Fitting a nanobody to flagellar assembly factor FliW

How does a binder cover greasy side chains when charged ones sit right beside them? Burying hydrocarbon is favorable, but taking water away from a charge is costly unless a partner compensates. This site on flagellar assembly factor FliW, from Ruthenibacterium, poses that problem. Every structure and effect on binding described here comes from computation rather than experiment.

The target: MKYQTRDFGEVEIEQERILQFAAPILGYEKYQSYTLLYDKEAGPGLVWLQSLEDKNVCFILIDPAVLPMEYKPMIPQEDAEILGEGELLCLPIASIPQDLKRATVNLRSPIVVNIQTRKAMQVVLPKEFPTRLPLFKEEEEC

The starting nanobody: QVQLVESGGGLVQAGGSLRLSCAASGSTSKPRFTGWYRQAPGKQRELVAAIDLLGDIDYADSVKGRFTLSRDNAKNTVYLQMNSLKPEDTAVYYCNVEARRDYWGQGTQVTVSS

In silico complex, binder last:
């Protein structure tokens, strides 16, 4: 089915690629259907979580494989049961300002996706997880 | 770091088949985004087939129904089965893995004669 997006224009999304949010993203409670979009030119590890209900609602997620440390948080059993049986993928949300050097990632409240059921939710992790981890090191050359 | 070893290219007559392989090795765990790109002389590199974070596979329109991407996670290897090959499929085929960095293989030549 075809959908309008702000950043990707019109996209055709197969039903099996639709993520259904079993619990909403904080502040976006009326949106439940999303999909993942990718832009190879933007660099590795960036993933767009695009609402299929509002073209202007889109989150940038980070593939944990590009993080400077291992990110495999334990998902609370209550949340995992809501998502169903299957492999869980944890995708933290990035904050990307105009100055890309200031980009951060919220490791405390990731989007968690069950690959098999295609259910998703935002999960809140213990306070030890940072909410504004820099994506880029300050000493990295331009 | 990830090292990619491609194999399976060569010369084949139109209508024939080839199977490309890309084995990943190194310190990184299973790659999350893996695919094949190709570049013909004088053209830009284009996507052929890729598997995403959720395991969904995207194919270029020009290869749909003829090419099949598959993955053997136990061997850290992806395969591209290329059937019903056409002269316009002639290109250098590159394996790509997105992890901490964007990794590319050295390329393998596929030549389809008319």
């Amino acid at each position: 089915m075809k959908y309008q997006t702000r950043d990707f224009g019109e996209v055709e999304i197969e039903q099996e690629r639709i993520l259904q949010f079993a619990a909403p993203i904080l502040g976006y409670e009326k949106y439940q259907s999303y999909t993942l979009l990718y832009d190879k030119e933007a660099g590795p590890g960036l993933v767009w979580l695009q609402s299929l209900e509002d073209k202007n609602v889109c989150f940038i997620l980070i593939d944990p494989a590009v993080l400077p440390m291992e990110y495999k948080p334990m998902i609370p059993q209550e949340d995992a049961e809501i998502l169903g049986e299957g492999e869980l993928l944890c995708l933290p949300i990035a904050s990307i300002p105009q100055d890309l050097k200031r980009a951060t990632v919220n490791l405390r409240s990731p989007i968690v996706v069950n690959i098999q059921t295609r259910k998703a939710m935002q999960v809140v992790l213990p306070k030890e997880f940072p909410t504004r981890l820099p994506l880029f090191k300050e000493e990295e050359e331009c | 770091q990830v090292q990619l070893v491609e194999s399976g290219g060569g010369l084949v007559q139109a209508g024939g088949s080839l199977r490309l392989s890309c084995a990943a090795s190194g310190s990184t765990s299973k790659p999350r985004f893996t695919g094949w790109y190709r570049q013909a002389p004088g053209k830009q590199r284009e996507l052929v087939a890729a598997i995403d974070l959720l395991g969904d596979i995207d194919y270029a329109d020009s290869v749909k129904g003829r090419f099949t991407l598959s993955r053997d996670n136990a061997k850290n290897t992806v395969y591209l089965q290329m059937n019903s090959l056409k002269p316009e499929d002639t290109a250098v085929y590159y394996c790509n893995v997105e992890a901490r960095r964007d990794y590319w293989g050295q390329g393998t030549q596929v030549t389809v004669s008319s």

Numbering is sequential along each chain, not by an antibody scheme. Replaced residues always belong to the binder, and the partners they touch belong to FliW. Each round modifies the reference, the best design so far.

Problem: In the binder's CDR1 loop, Arg32 forms a salt bridge with FliW's Asp63. In CDR2, Leu54 touches Leu36 and Arg118, while Ala99 in CDR3 grazes Pro44 and Val66. What does Arg32Pro + Leu54Asn + Ala99Arg do?

Solution: Predicted affinity falls sharply. The model cannot place this binder reliably, so no contacts are available to explain the loss.

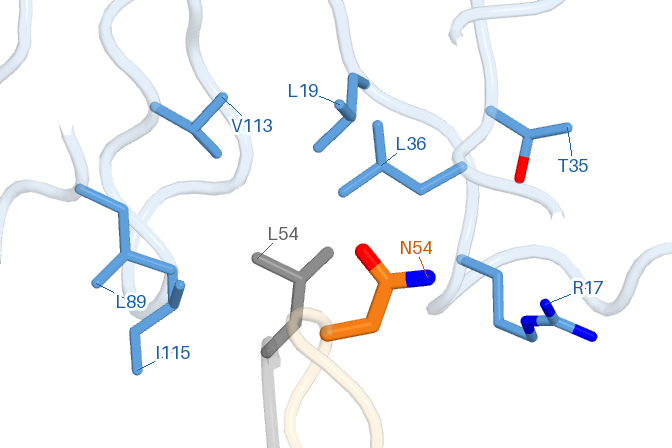
Leu54Asn, with the old side chain gray, the new one orange, and target residues including Leu36 and Val113 blue. Throughout, dashed lines are the polar contacts of just the one model drawn; the text follows the consensus of the predictions, so the two can differ.

Problem: Glu98 in CDR3 pairs with target Lys40 and rests against Pro44. How does Glu98Leu fare?

Solution: The modelled interface improves, and this becomes the reference. Leu98 gives up the salt bridge but lies against Pro44, Asp63, Ala65 and Val66, while binder Leu53 and Leu54 reach target Leu91 and Val113, respectively. The largely nonpolar patch probably suits leucine better than a carboxylate.

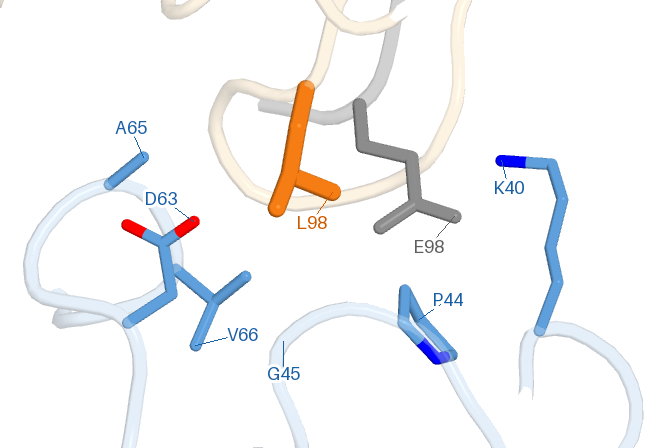
Glu98Leu with target Lys40, Pro44, Asp63, Ala65 and Val66.

Problem: Binder Arg32 pairs with Asp63 and, in CDR3, Asp102 with Lys40; Arg101 has no steady partner. What follows from Arg32Ala + Arg101Pro + Asp102Lys?

Solution: A much weaker binder is expected, and its placement is uncertain. Lysine may repel Lys40, or proline may distort the loop.

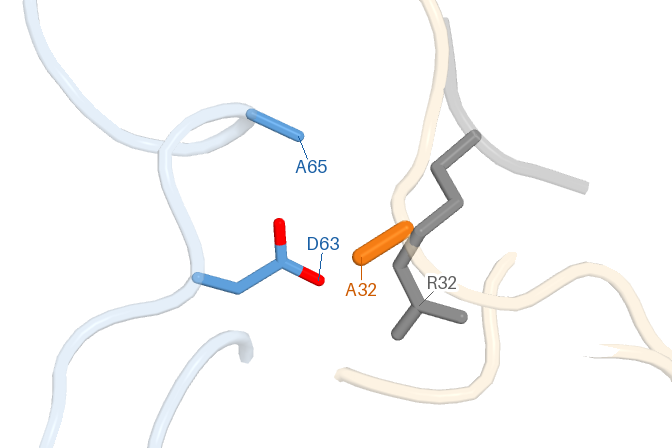
Arg32Ala, overlaid on the earlier pose, with target Asp63 and Ala65.

Problem: In CDR2, Asp56 pairs with Arg118 and the backbone of Ile57 hydrogen-bonds to Arg17. In CDR3, Arg100 bonds to the Val66 backbone and lies along Val66, Leu67 and Pro68. What about Asp56Glu + Ile57Asn + Arg100Ala?

Solution: The predicted loss is large. Both CDR2 positions keep their contacts, but Ala100 only brushes Val66, making the missing arginine the likeliest cause.

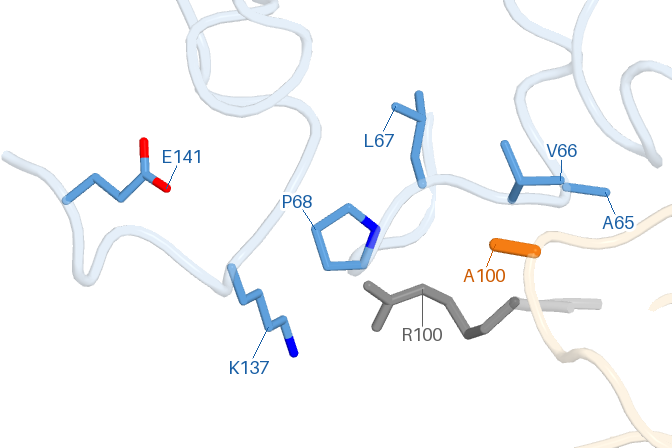
Arg100Ala with target Val66, Leu67 and Pro68.

Problem: Binder Arg101 makes no lasting contact with FliW. Does Arg101Val matter?

Solution: Predicted affinity is essentially unchanged, and the reference stays. Valine finds no partner either, suggesting that this side chain contributes little.

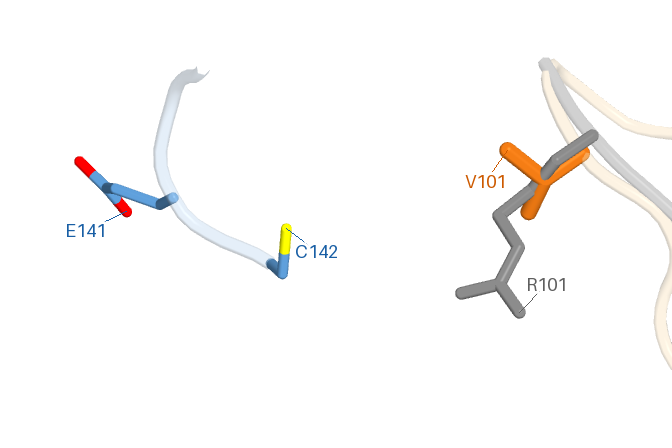
Arg101Val with target Glu141 and Cys142.

Problem: Pro31 in CDR1 also lacks a steady partner. What does Pro31Asn do?

Solution: It is expected to reduce affinity. Asn31 gains no contact, and CDR3 loses some with target Val66 and Leu67. Local contacts do not explain this apparently indirect effect.

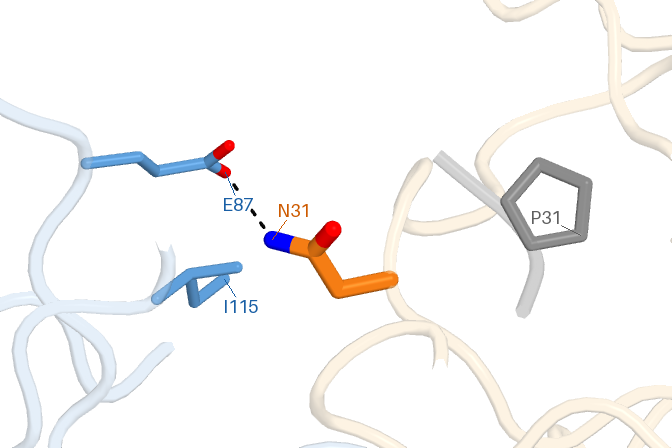
Pro31Asn with target Glu87 and Ile115, the old binder overlaid on the new pose.

Problem: Binder Leu53 sits among Val47, Asp63, Leu89 and Leu91, Leu54 meets Leu36, Val113 and Arg118, and Arg100 lines Val66 through Pro68. How does Leu53Phe + Leu54Asp + Arg100His compare?

Solution: The modelled interface deteriorates badly, and the binder docks differently. Phe53 meets Ile115, Asp54 pairs with Arg17, and His100 hardly reaches Ala65. Putting a charge in a greasy spot may contribute.

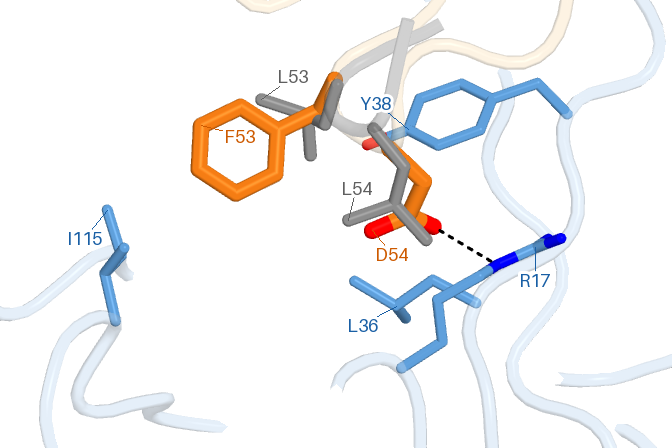
Leu53Phe + Leu54Asp with target Arg17 and Ile115, the old binder overlaid on the new pose.

Problem: Binder Leu54 nestles against Leu36, Val113 and Arg118. What happens with its isomer, in Leu54Ile?

Solution: Predicted affinity falls. Ile54 keeps Leu36 and Arg118 but trades Val113 for Ile115. Branching nearer the backbone probably fits less well, despite similar hydrophobicity.

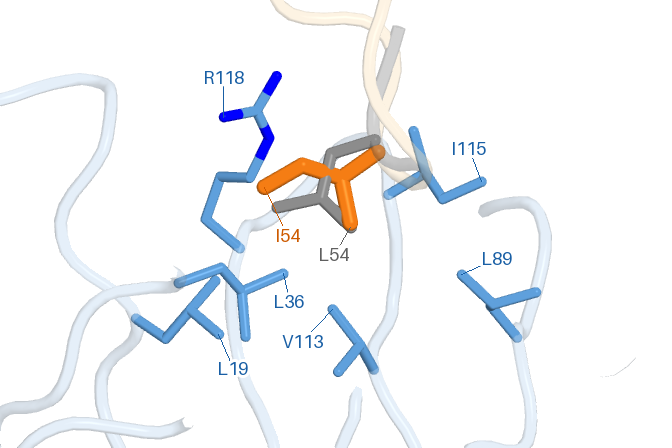
Leu54Ile with target Leu36, Val113, Ile115 and Arg118.

Problem: Binder Arg100 bonds to the Val66 backbone and stretches along to Pro68. What does Arg100His do alone?

Solution: It is expected to reduce affinity greatly. His100 merely skims Ala65, the pose shifts, and binder Leu98 leaves Pro44. Histidine likely lacks the reach for that backbone.

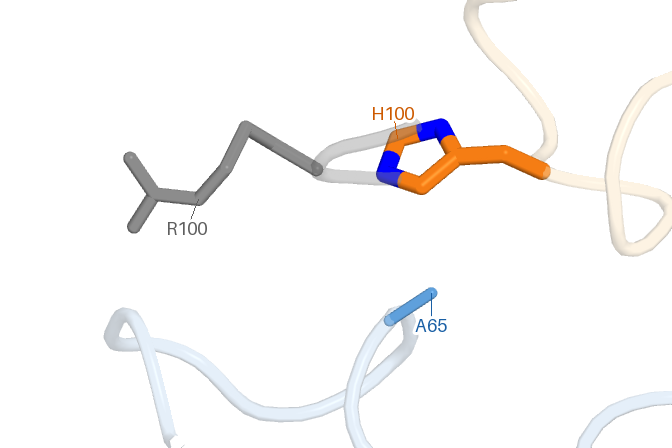
Arg100His with target Ala65, the old binder overlaid on the new pose.

Problem: Binder Leu53 touches Val47, Asp63, Leu89 and Leu91, Leu98 covers the Pro44 patch, and Ala99 shares a backbone hydrogen bond with Val66. What comes of Leu53Val + Leu98Asp + Ala99Tyr?

Solution: Predicted affinity drops steeply. In a shifted pose, Tyr99 reaches Pro44, Gly45 and Asp63, but Val53 loses Val47 and Asp98 only grazes Ala65. This fits a nonpolar preference at 98, without isolating it.

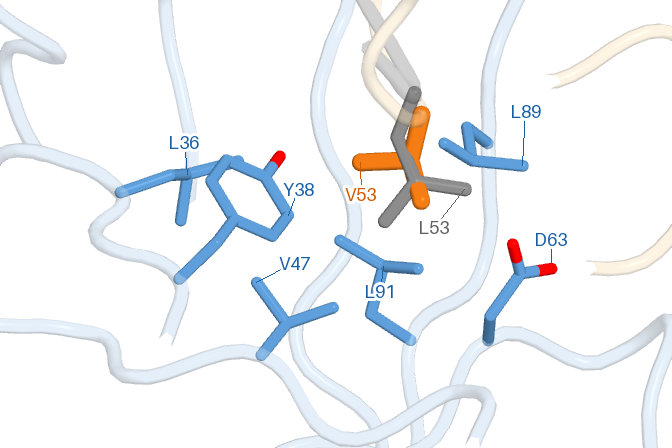
Leu53Val with target Val47, Asp63, Leu89 and Leu91.

Problem: Binder Arg32 pairs with Asp63, while Leu53 and Leu54 cover strand residues including Leu89, Leu91 and Leu36. How does Arg32Asn + Leu53Phe + Leu54Phe fare?

Solution: A far weaker binder is predicted, with no dependable pose. Two adjacent rings may be too bulky, though no contacts confirm it.

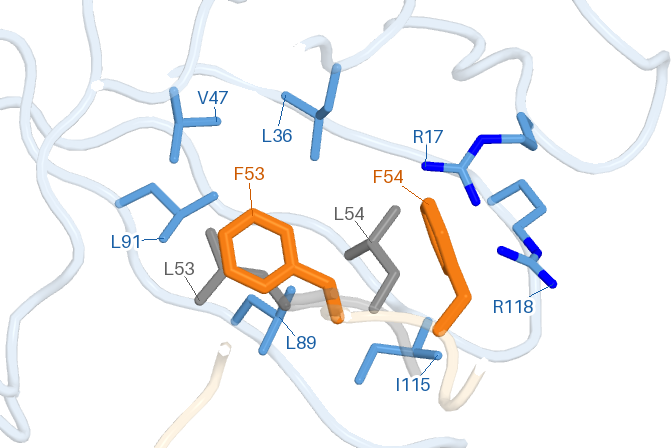
Leu53Phe + Leu54Phe with target Leu36, Leu89 and Leu91.

Problem: Binder Arg32 and Asp102 form salt bridges with Asp63 and Lys40, and Leu53 rests on the Leu89 patch. What does Arg32Gly + Leu53Ile + Asp102Asn do?

Solution: The modelled interface deteriorates. Ile53 adds Leu36, but both bridges vanish and binder Leu98 loses Asp63 and Ala65. The new packing probably repays too little.

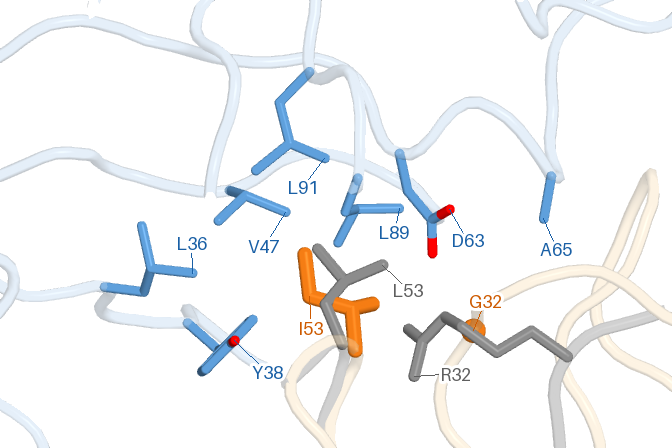
Leu53Ile + Arg32Gly with target Leu36, Asp63 and Leu89.

Problem: Ser29 in CDR1 has no stable partner, Leu53 occupies the Leu89 patch, and Ala99 bonds to the Val66 backbone. What about Ser29Leu + Leu53Pro + Ala99Asp?

Solution: Predicted affinity rises, and all three enter the reference. Pro53 touches Tyr38 and Leu89, Asp99 brushes Ala65, and Leu29 stays free. Binder Lys30 now pairs with Glu87 and Phe33 meets Tyr38 and Lys40, although Arg32 loses its bridge. The gain may come from resettled loops, with no single replacement clearly responsible.

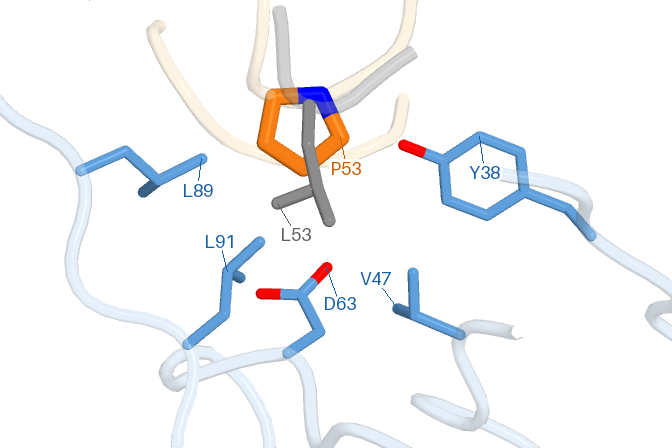
Leu53Pro with target Tyr38, Leu89 and Leu91.

Problem: Binder Phe33 now touches Tyr38 and Lys40, Pro53 touches Tyr38 and Leu89, and Asp102 pairs with Lys40. How does Phe33Pro + Pro53Leu + Asp102Glu compare?

Solution: It brings a predicted loss. Pro33 meets Asp63, Leu53 reaches Asp63, Leu89 and Leu91, and Glu102 lies on Pro44 without the bridge. Removing the aromatic ring and setting a charge against proline could both be costly.

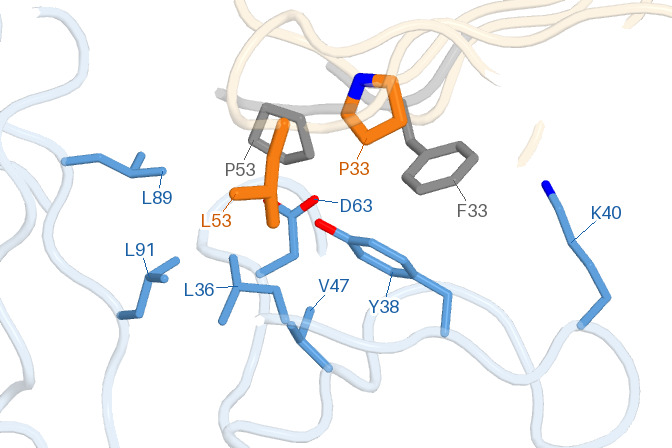
Pro53Leu + Phe33Pro with target Tyr38, Lys40, Asp63 and Leu89.

Problem: Binder Pro31 has no steady contact, Pro53 meets Tyr38 and Leu89, and Asp102 bridges to Lys40. What follows from Pro31Asn + Pro53Leu + Asp102Ile?

Solution: This is expected to be a stronger binder and becomes the reference. Asn31 touches Leu89, Leu53 covers Leu89 and Leu91, and Ile102 joins binder Phe33 on Pro44. Nonpolar cover there plausibly outweighs the lost bridge. Pro31Asn was unfavorable alone, so either its context matters or its companions compensate.

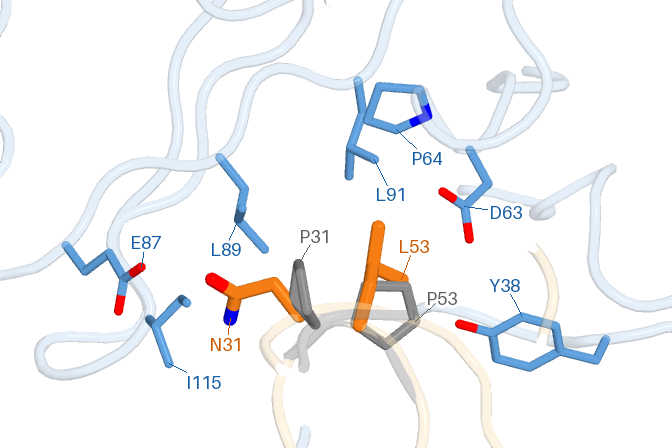
Pro53Leu + Pro31Asn with target Tyr38, Leu89 and Leu91.

Problem: Binder Asn31 touches Leu89, Asp52 in CDR2 hydrogen-bonds to Tyr38, and Arg100 now bonds to the backbone at Ala65 and Pro68. What does Asn31Val + Asp52Ser + Arg100Lys do?

Solution: The modelled interface deteriorates severely. Val31 moves to Ile115, Ser52 touches Tyr38 without the hydrogen bond, and Lys100 still bonds to backbone but stops resting on Pro68. Any of these could contribute.

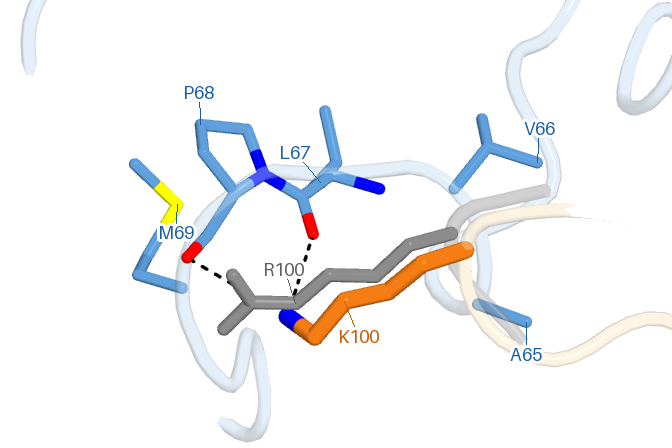
Arg100Lys with target Ala65, Leu67 and Pro68.

Problem: Binder Phe33 lies on Pro44, Leu54 on Leu36 and Val113, and Asp58 in CDR2 pairs with Arg17. How does Phe33Ala + Leu54Val + Asp58Trp fare?

Solution: Predicted affinity falls a long way. Trp58 spreads over target Arg17, Leu37 and Tyr38 without a salt bridge, Ala33 scarcely reaches Pro44, Val54 loses Val113, and binder Asp52 loses its bond to Tyr38. The added bulk apparently cannot replace those interactions.

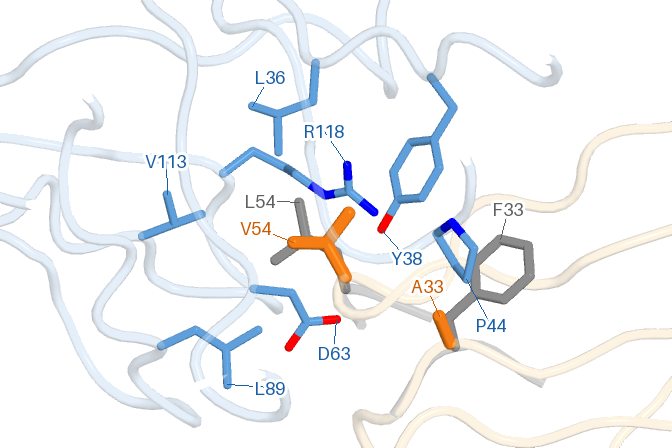
Leu54Val + Phe33Ala with target Leu36, Pro44 and Val113.

The best design overall carries Ser29Leu + Pro31Asn + Glu98Leu + Ala99Asp + Asp102Ile, with position 53 back to leucine. Its interface is confidently modelled, and it is expected to be a far stronger binder than the start.

Its sequence: QVQLVESGGGLVQAGGSLRLSCAASGSTLKNRFTGWYRQAPGKQRELVAAIDLLGDIDYADSVKGRFTLSRDNAKNTVYLQMNSLKPEDTAVYYCNVLDRRIYWGQGTQVTVSS

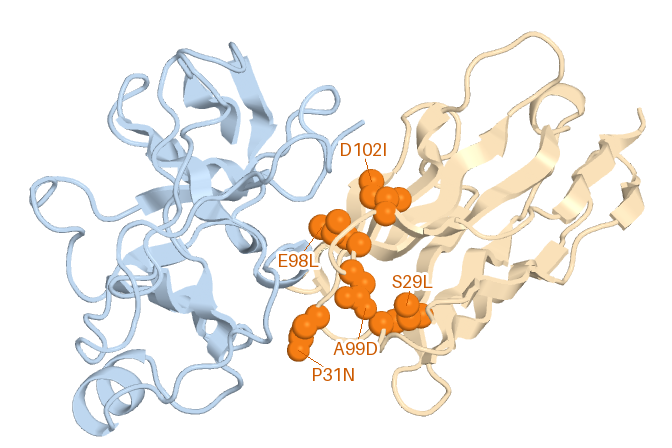
The final complex, with FliW pale blue, the binder pale orange and side chains that differ from the start as orange spheres.

The predictions favor a binder that covers two nonpolar patches. Its Leu98, Phe33 and Ile102 gather on target Pro44, with Leu98 the only gain shown in isolation. Its Leu53 and Leu54 cover the target's strands at Leu89, Leu91, Leu36 and Val113. Position 53 can accommodate proline in a suitable setting, whereas 54 prefers leucine even over isoleucine.

Around those patches, the favored design has Asp52 bonding to target Tyr38, Asp56 and Asp58 pairing with target Arg118 and Arg17, Lys30 facing target Glu87, and a long Arg100 reaching the backbone near target Pro68. The predictions argue against shortening position 100 or placing an acid at 98 and, less directly, against aromatic bulk at 53 and 54 or removing the ring at 33.